# Side-chain replacements in a minibinder against p-hydroxyphenylacetate 3-hydroxylase reductase

The target was the reductase component of p-hydroxyphenylacetate 3-hydroxylase from Cardiobacteriaceae, or possibly one domain of it: MIDAHEFKAAMRLFASGITVLTWKGADTPVQGITVSAFSSLSLHPPLVLFCIDQDAYIYPELCEQKTLIINILAEGQTDLAYQFASGDRSQLEEHLSTANNAALPMLKNAQANLVVNIVNRLAQGDHDIFIAEIQESHIYPERGPLLYYNSRIFHKDAAH

The starting design was a 64-residue minibinder: MLTDKEMYEFIDAAAKEIEAAEDNPRKQKRIIRERLQILADNGASRKIIQYGRRVLLEATGYKL

Predicted starting complex, target first:
């Protein structure tokens, strides 16, 4: 069985997008967490999955949510990605919209905002796999992607 | 009072502490939160806070 060093070294080679999960907090207009462990799962029904560390600060609150927003980040949102990863919820009001059927907080200027219902949760090792069904989508394919590789965030340069 | 140069050095030192805790993600997360809070409490500029977030999270060597 490989150690943490070997595991991290291998996982750094798999490039991905970046998401931020957002929902309405008990005492705040938004709670959320940055997640790179996100994947499509099924077309019929339309399912996705994401993986959450059981030791994450927001894990107990997230486990109580039935509906939330998955925001697929666009270029220009690097600072938001790191902010939500660090647990800093300050000064987010200018970045939020509730213009969706569930009236839940979502991030402006993302490549996509997905309104999802949590339909299953499976504990495995030190993470939970959350399975979610997409109910509503807002898609802006003209926005450039925010990419994650080798523990760093990249974006596509504006091509010449 | 910490200067901007001292704050950047503080961040870089914290990144080394995070790298040394490679097998302990709970410790890595605690260091990140505590060091960013210290910067905020000492009036770090937005630029310094953004640098700190990036550098300390990248130091974990693992996914976001």
């Amino acid at each position: 069985m490989i150690d943490a060093h070997e595991f991290k070294a291998a996982m750094r080679l798999f490039a991905s997008g970046i998401t931020v999960l957002t929902w309405k907090g008990a005492d705040t207009p938004v709670q959320g967490i940055t997640v790179s462990a996100f994947s499509s799962l099924s077309l019929h029904p339309p399912l996705v999955l994401f993986c959450i560390d059981q030791d994450a600060y927001i894990y107990p609150e997230l486990c109580e949510q039935k509906t939330l927003i998955i925001n697929i980040l666009a270029e220009g949102q690097t600072d938001l990605a790191y902010q939500f990863a660090s647990g800093d919820r300050s000064q987010l009001e200018e970045h939020l919209s509730t213009a969706n059927n569930a009236a839940l907080p979502m991030l402006k200027n993302a490549q996509a905002n997905l309104v999802v219902n949590i339909v299953n949760r499976l504990a495995q090792g030190d993470h939970d796999i959350f399975i979610a069904e997409i109910q509503e989508s807002h898609i802006y394919p003209e926005r450039g992607p925010l990419l994650y590789y080798n523990s760093r965030i990249f974006h596509k340069d504006a091509a010449h | 009072m910490l200067t901007d140069k001292e704050m950047y050095e503080f961040i870089d030192a914290a990144a080394k502490e995070i790298e040394a805790a490679e097998d302990n993600p709970r410790k890595q997360k605690r260091i990140i939160r505590e060091r960013l809070q210290i910067l905020a409490d000492n009036g770090a500029s937005r630029k310094i806070i953004q640098y700190g977030r990036r550098v300390l999270l990248e130091a974990t060597g693992y996914k976001l």

The target site combined a helix bearing His5, Lys8, Met11 and Arg12, a second helical patch around Tyr82, Ala85 and Ser86, and strand and loop residues including Ser36 and Tyr148. The binder laid its third helix against the Tyr82 patch, and its C-terminal loop reached the Lys8 helix and Tyr148. Its second helix formed salt bridges with target Asp53 and Asp55.

All structures and binding outcomes here were predicted from modelled interfaces, and none was measured. Each variant was built on, and compared with, the best design so far, called the baseline.

## Lys63Leu

Binder Lys63, in the C-terminal loop, rested against target Ala37. Its replacement with leucine was predicted to be helpful, and the variant became the baseline. The backbone of Leu63 hydrogen-bonded to target Tyr148, while binder Tyr62 exchanged its own backbone bond to that residue for packing. Tyr62 also left target Phe7 and met Arg12. Elsewhere, binder Glu58 gained a backbone bond to target Ser151, and binder Leu64 lost target Thr34. An uncharged side chain may have let the whole loop settle more favorably.

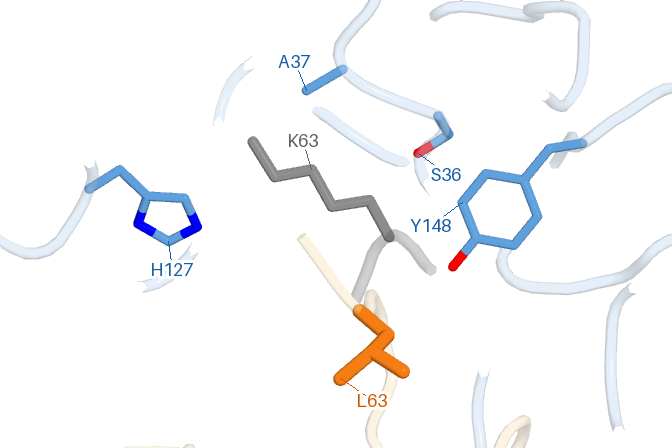
Lys63Leu is shown near target Ser36, Ala37, His127 and Tyr148, with the old side chain gray, the new one orange and target residues blue. Dashes in these pictures mark polar contacts in a single prediction; the description keeps to bonds found in a majority of the models.

## Ile32Ala

Ile32, in the binder's second helix, only grazed target Ser86. Shortening it to alanine was predicted to be very harmful, and no reliable bound arrangement emerged. So faint a contact did not explain the loss, although the isoleucine may have supported the packing of the binder's own helices.

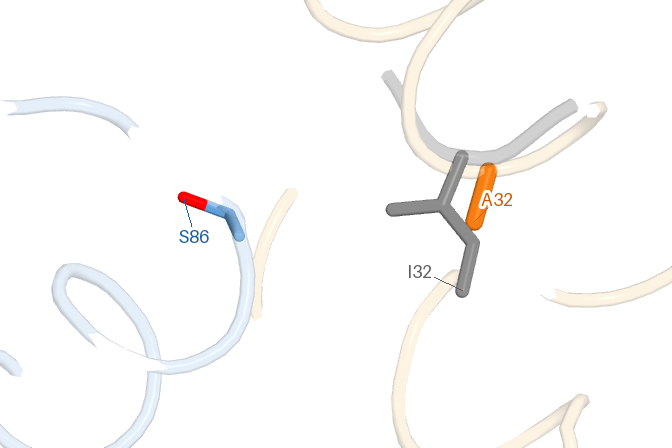
Ile32Ala is shown beside target Ser86.

## Arg53His and Leu57Gly

In the binder's third helix, histidine replaced Arg53 and glycine replaced Leu57. The arginine had lain against target Tyr82, Gln83 and Asp88, forming a salt bridge with the last, and the leucine had covered target Tyr82 and Ala85. Together the replacements were predicted to be harmful.

His53 kept the arginine's neighbors and hydrogen-bonded to target Ser86 and Asp88, whereas Gly57 merely brushed target Ser151. Glycine removes nonpolar surface and tends to destabilize helices, which made it a plausible cause, but its effect was not isolated.

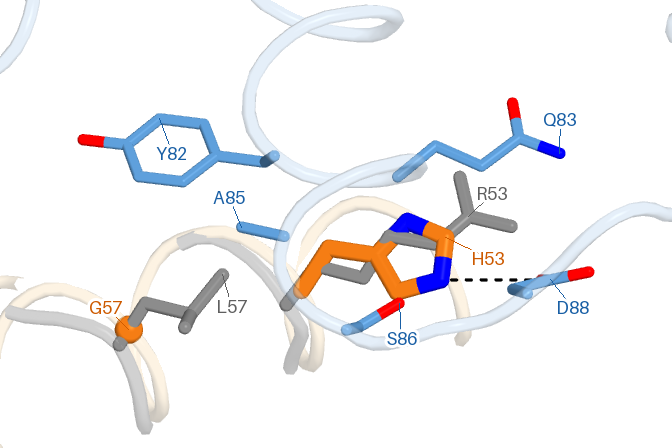
Arg53His and Leu57Gly are shown with target Tyr82, Gln83, Ala85, Ser86 and Asp88.

## Asp23Ser and Leu64Phe

Serine replaced binder Asp23, a loop residue in marginal contact with target Ala4, and phenylalanine replaced the terminal Leu64, which in the baseline lay against target His127. The pair was predicted to be harmless but no improvement, so the baseline stood. Ser23 stayed peripheral, Phe64 reached target Phe7 as well as His127, and the backbone of binder Leu63 bonded to target Ser36. The added contacts brought no evident net benefit.

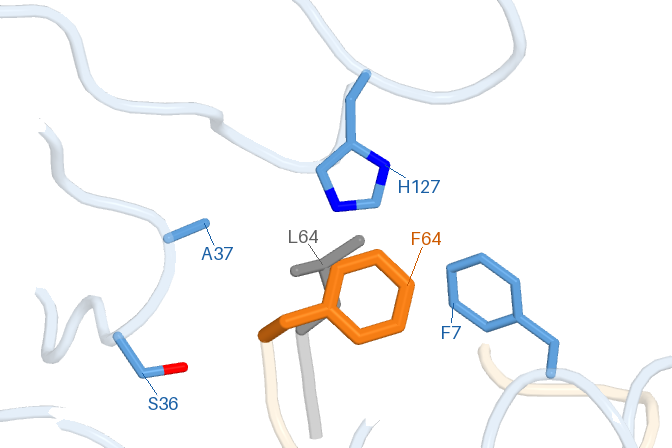
Leu64Phe is shown among target Phe7, Ser36, Ala37 and His127.

## Leu57Arg

Arginine was placed at binder position 57, where leucine had covered target Tyr82 and Ala85. This was predicted to be severely harmful, and the complex could not be modelled with confidence. A long, charged side chain was probably ill suited to a surface formed by an aromatic ring and a methyl group.

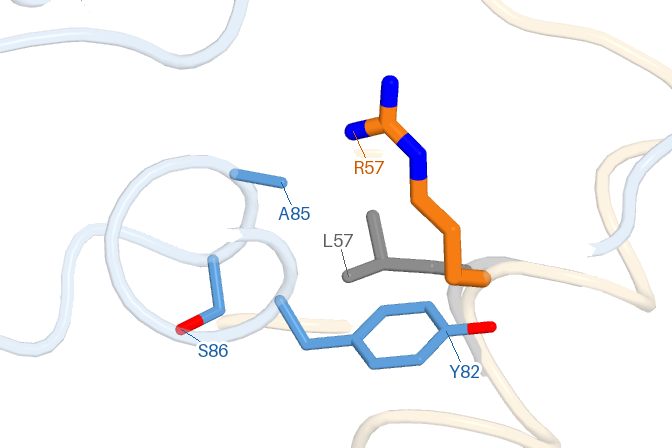
Leu57Arg is shown facing target Tyr82, Ala85 and Ser86.

## Asp23Asn and Arg54Tyr

Binder Asp23, just within reach of target Ala4, became asparagine, and Arg54, which leaned on target Tyr82 from the third helix, became tyrosine. The combination was predicted to be strongly harmful. No dependable pose remained to inspect. A rigid ring may have fitted poorly beside Tyr82, although the loop replacement could also have contributed.

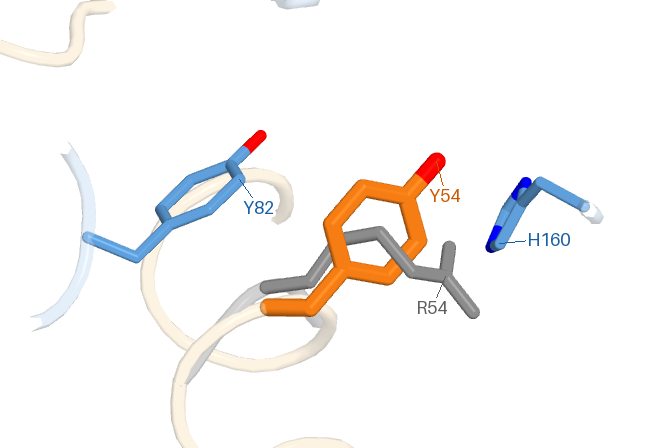
Arg54Tyr is shown with target Tyr82 and His160.

## Leu64Phe

Binder Leu64, which contacted target His127, was next changed to phenylalanine alone. The predicted effect was neutral, and the replacement was not kept. This time the ring only skimmed target Ser36, Ala37 and His127. Its different placement in the two Phe64 variants suggested a loosely held chain end.

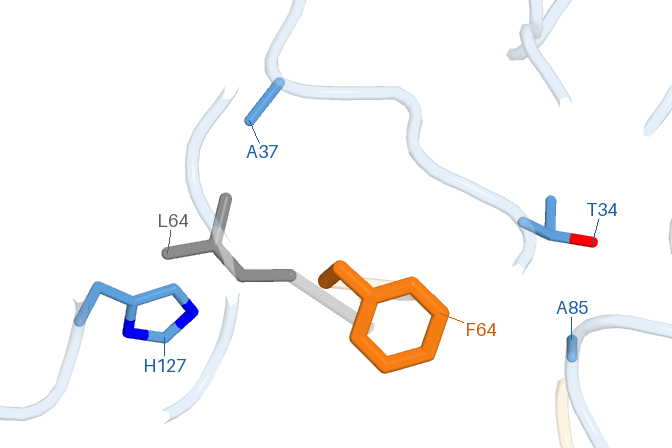
Leu64Phe is shown near target Thr34, Ala37, Ala85 and His127.

## Lys29Tyr and Tyr62Glu

Tyrosine replaced Lys29 of the binder's second helix, the salt-bridge partner of target Asp53. Glutamate replaced binder Tyr62, which nestled among target Lys8, Met11, Arg12 and Tyr148. The variant was predicted to be harmful.

Tyr29 lost the bridge and scarcely reached target Ala85. Glu62 formed a salt bridge with target Lys8 and a backbone bond to Tyr148, but the ring's packing disappeared, as did the contacts of binder Glu22 with target His5 and Lys8. Gains at binder Leu57 and Leu64 apparently did not compensate, and either replacement could have been responsible.

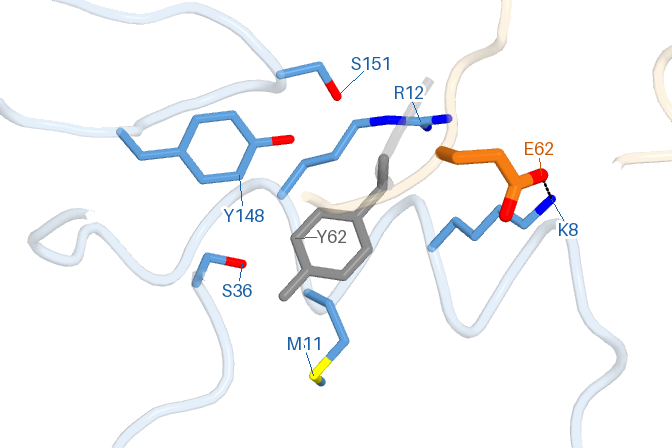
Tyr62Glu is shown with target Lys8, Met11, Arg12, Ser36, Tyr148 and Ser151.

## Gln50His and Arg54Trp

Along the binder's third helix, Gln50 became histidine and Arg54 became tryptophan. The glutamine had hydrogen-bonded to target Asp79, and the arginine had flanked target Tyr82. These replacements were predicted to be highly harmful, leaving the binder without a credible placement. The result again suggested that position 54 accommodated aromatic bulk poorly, though neither ring was tested alone.

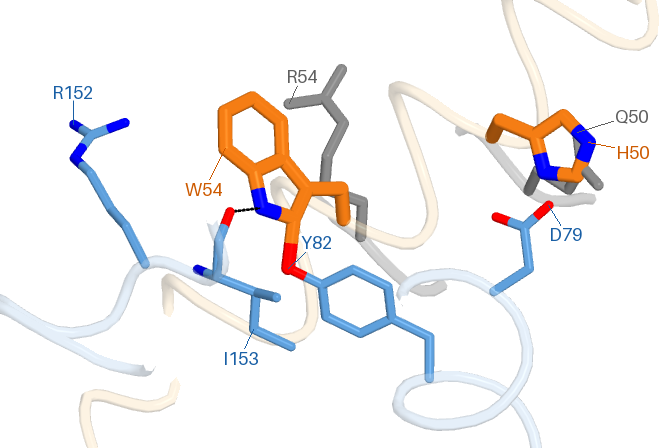
Arg54Trp and Gln50His are shown with target Asp79, Tyr82, Arg152 and Ile153.

## Gln50Glu and Glu58Lys

Glutamate replaced binder Gln50, the partner of target Asp79, and lysine replaced Glu58 in the same helix. Glu58 had hydrogen-bonded to target Tyr82, made a backbone bond to Ser151 and lain against Arg152. The prediction was that the pair would be very harmful, and it yielded no trustworthy complex. Charge repulsion was a reasonable inference at either position, since an acid was introduced near target Asp79 and a base near target Arg152.

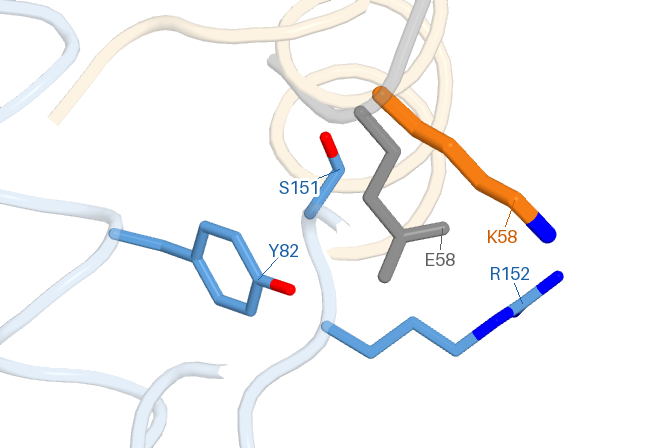
Glu58Lys is shown beside target Tyr82, Ser151 and Arg152.

## Glu22Asn

The binder's loop residue Glu22 touched and hydrogen-bonded to target His5, and made a backbone bond to target Lys8. Asparagine here was predicted to be harmless, without displacing the baseline. Only the backbone bond survived, which suggested that the His5 contacts contributed little.

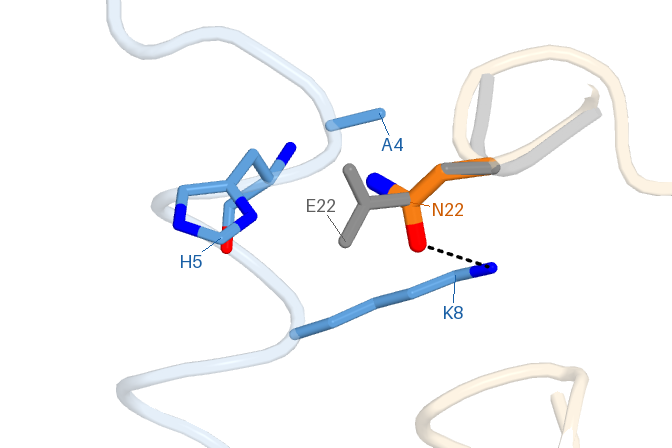
Glu22Asn is shown with target Ala4, His5 and Lys8.

## Asp23Asn

Binder Asp23, with its glancing contact to target Ala4, was now replaced by asparagine alone. The change was predicted to be harmful. Asn23 lightly touched target Ala4 and His5, and binder Glu58 lost its packing against target Arg152. These small shifts offered no clear explanation. The loss was milder than when Arg54Tyr was also present, implying that the tyrosine had added harm of its own.

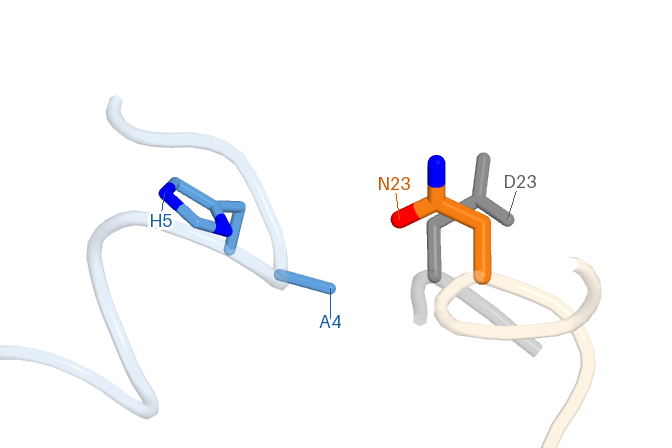
Asp23Asn is shown near target Ala4 and His5.

## Arg54Lys

Lysine took the place of binder Arg54 alongside target Tyr82. Predicted binding was essentially unchanged, so the replacement was harmless and arginine stayed. Lys54 preserved the Tyr82 contact, probably because it offered a similarly long, flexible chain with a positive tip.

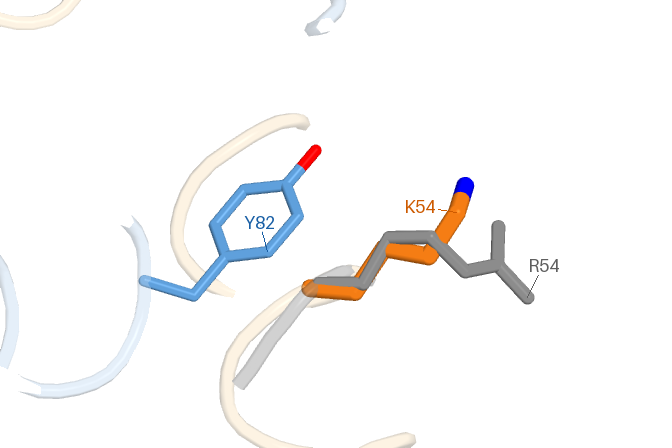
Arg54Lys is shown against target Tyr82.

## Leu36Val

Leu36, in the binder's second helix, made only slight contact with target Ser86. Valine at this position was predicted to be harmful. It had no persistent contact with the target, and its shorter, β-branched side chain may also have suited the helix and its internal packing less well.

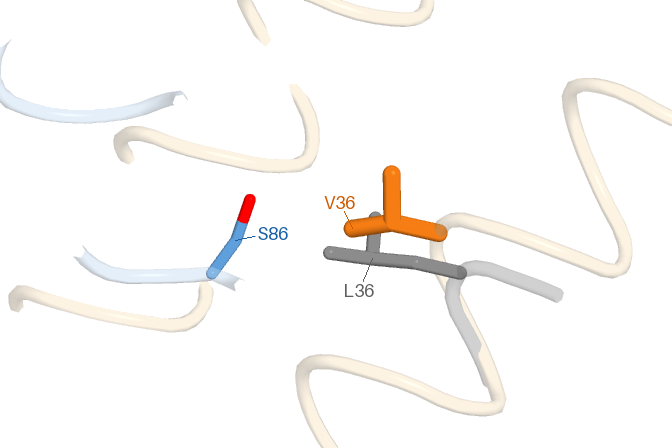
Leu36Val is shown near target Ser86.

## Ile32Leu and Leu57Ile

Two binder residues were exchanged for their isomers: Ile32, at the fringe of target Ser86, became leucine, and Leu57, over target Tyr82 and Ala85, became isoleucine. The variant was predicted to be harmless, with no gain to carry forward. Leu32 settled against Ser86, and Ile57 kept both partners. Binder Leu63 gained packing with target Tyr148, while binder Glu58 lost it with target Arg152. Both replaced positions seemed to tolerate a new shape when size and hydrophobicity were preserved.

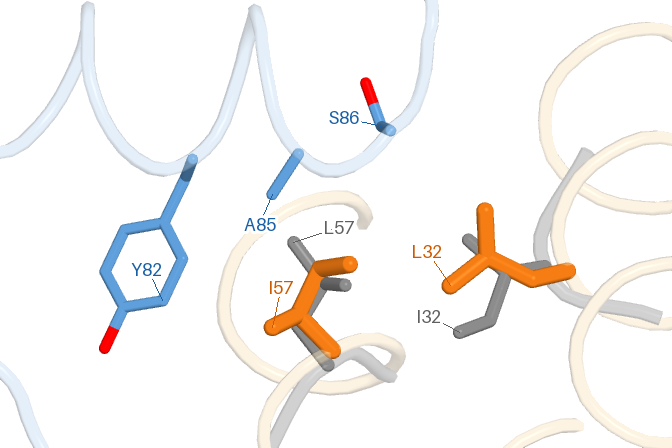
Leu57Ile and Ile32Leu are shown with target Tyr82, Ala85 and Ser86.

## Asp23Ser

Serine alone replaced binder Asp23, on the edge of target Ala4. It was predicted to be harmless, and the baseline was retained. Ser23 made the same faint contact. Because serine also removed the negative charge, charge loss alone could not account for the harm predicted with asparagine.

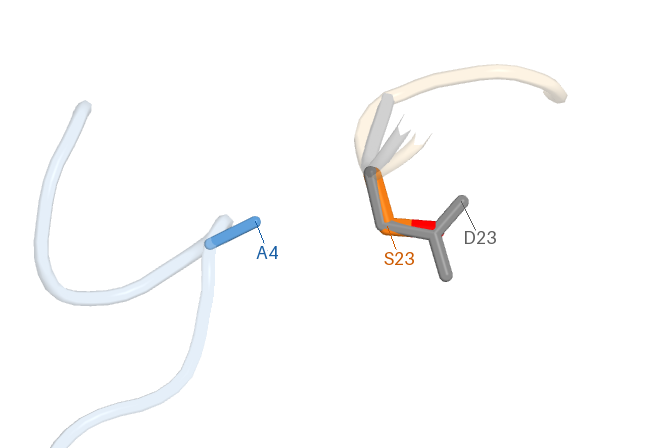
Asp23Ser is shown beside target Ala4.

## Arg53Asn

Binder Arg53, which spanned target Tyr82 and Gln83 and formed a salt bridge with Asp88, was replaced by asparagine. This was predicted to be helpful, and it joined Lys63Leu in the baseline.

Asn53 gave up the bridge and the Gln83 contact, but fitted against target Tyr82, Ser86 and Asp88 and hydrogen-bonded to the latter two. Binder Ile32, Glu58 and Leu63 gained packing with target Ser86, Tyr82 and Tyr148, respectively, although Glu58 lost its backbone bond to target Ser151. A compact polar residue may have allowed closer seating. Histidine had bonded to the same partners earlier, when any benefit may have been masked by Leu57Gly.

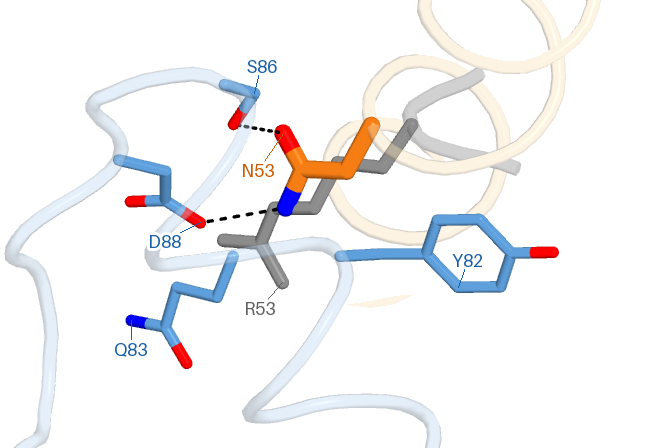
Arg53Asn is shown with target Tyr82, Gln83, Ser86 and Asp88.

## Lys29Arg and Leu57Ile

Arginine replaced binder Lys29, which was paired with target Asp53, and isoleucine replaced binder Leu57, which sat on target Tyr82 and Ala85. Jointly they were predicted to be helpful, and both were kept.

Arg29 maintained the salt bridge and also reached target Ala56, while Ile57 extended its packing to target Ser86. Binder Glu58 recovered its backbone bond to target Ser151, and binder Leu63 met target Thr34. Broader contact with unchanged chemistry probably underlay the gain, but neither replacement could be credited individually.

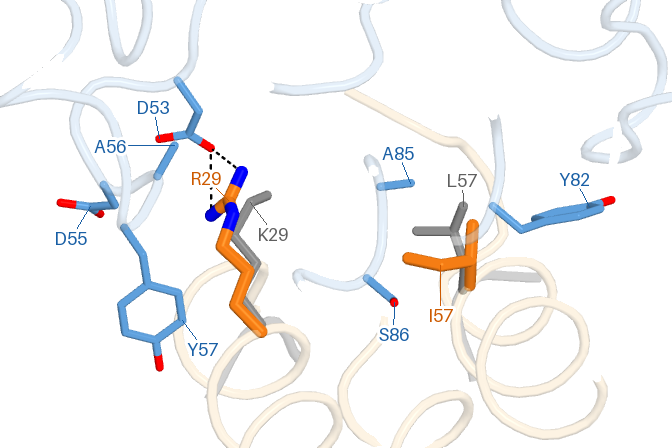
Lys29Arg and Leu57Ile are shown with target Asp53, Asp55, Ala56, Tyr57, Tyr82, Ala85 and Ser86.

## The resulting design and the target's preferences

The best design carried Lys29Arg, Arg53Asn, Leu57Ile and Lys63Leu. It had a confidently modelled interface and was predicted to bind far better than the starting design.

Its sequence was: MLTDKEMYEFIDAAAKEIEAAEDNPRKQRRIIRERLQILADNGASRKIIQYGNRVLIEATGYLL

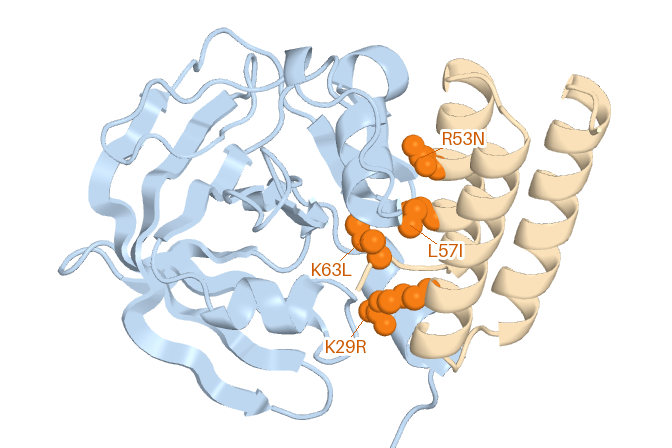
The final complex is shown with the target pale blue, the binder pale orange and the side chains that differ from the start as orange spheres.

Around target Tyr82, Ala85, Ser86 and Asp88, the predictions favored a closely fitted binder helix, with a compact hydrogen-bonding asparagine at position 53, arginine or lysine at 54, isoleucine or leucine at 57, and the original glutamate at 58. In the binder's second helix, they favored large aliphatic residues at 32 and 36 and a positive residue at 29, facing target Asp53. In the binder's terminal loop, they favored leucine at 63 beside target Tyr148, with tyrosine retained at 62 against the target's Lys8 helix. Binder positions 22 and 64 tolerated the replacements tried.

The predictions argued against shrinking binder residues 32 or 36, placing arginine at 57, or using asparagine at 23. Less certainly, because the evidence came from paired replacements, they disfavored aromatic rings at 54, glycine at 57, like charges opposite target Asp79 or Arg152, and giving up the salt bridge at 29 together with the ring at 62.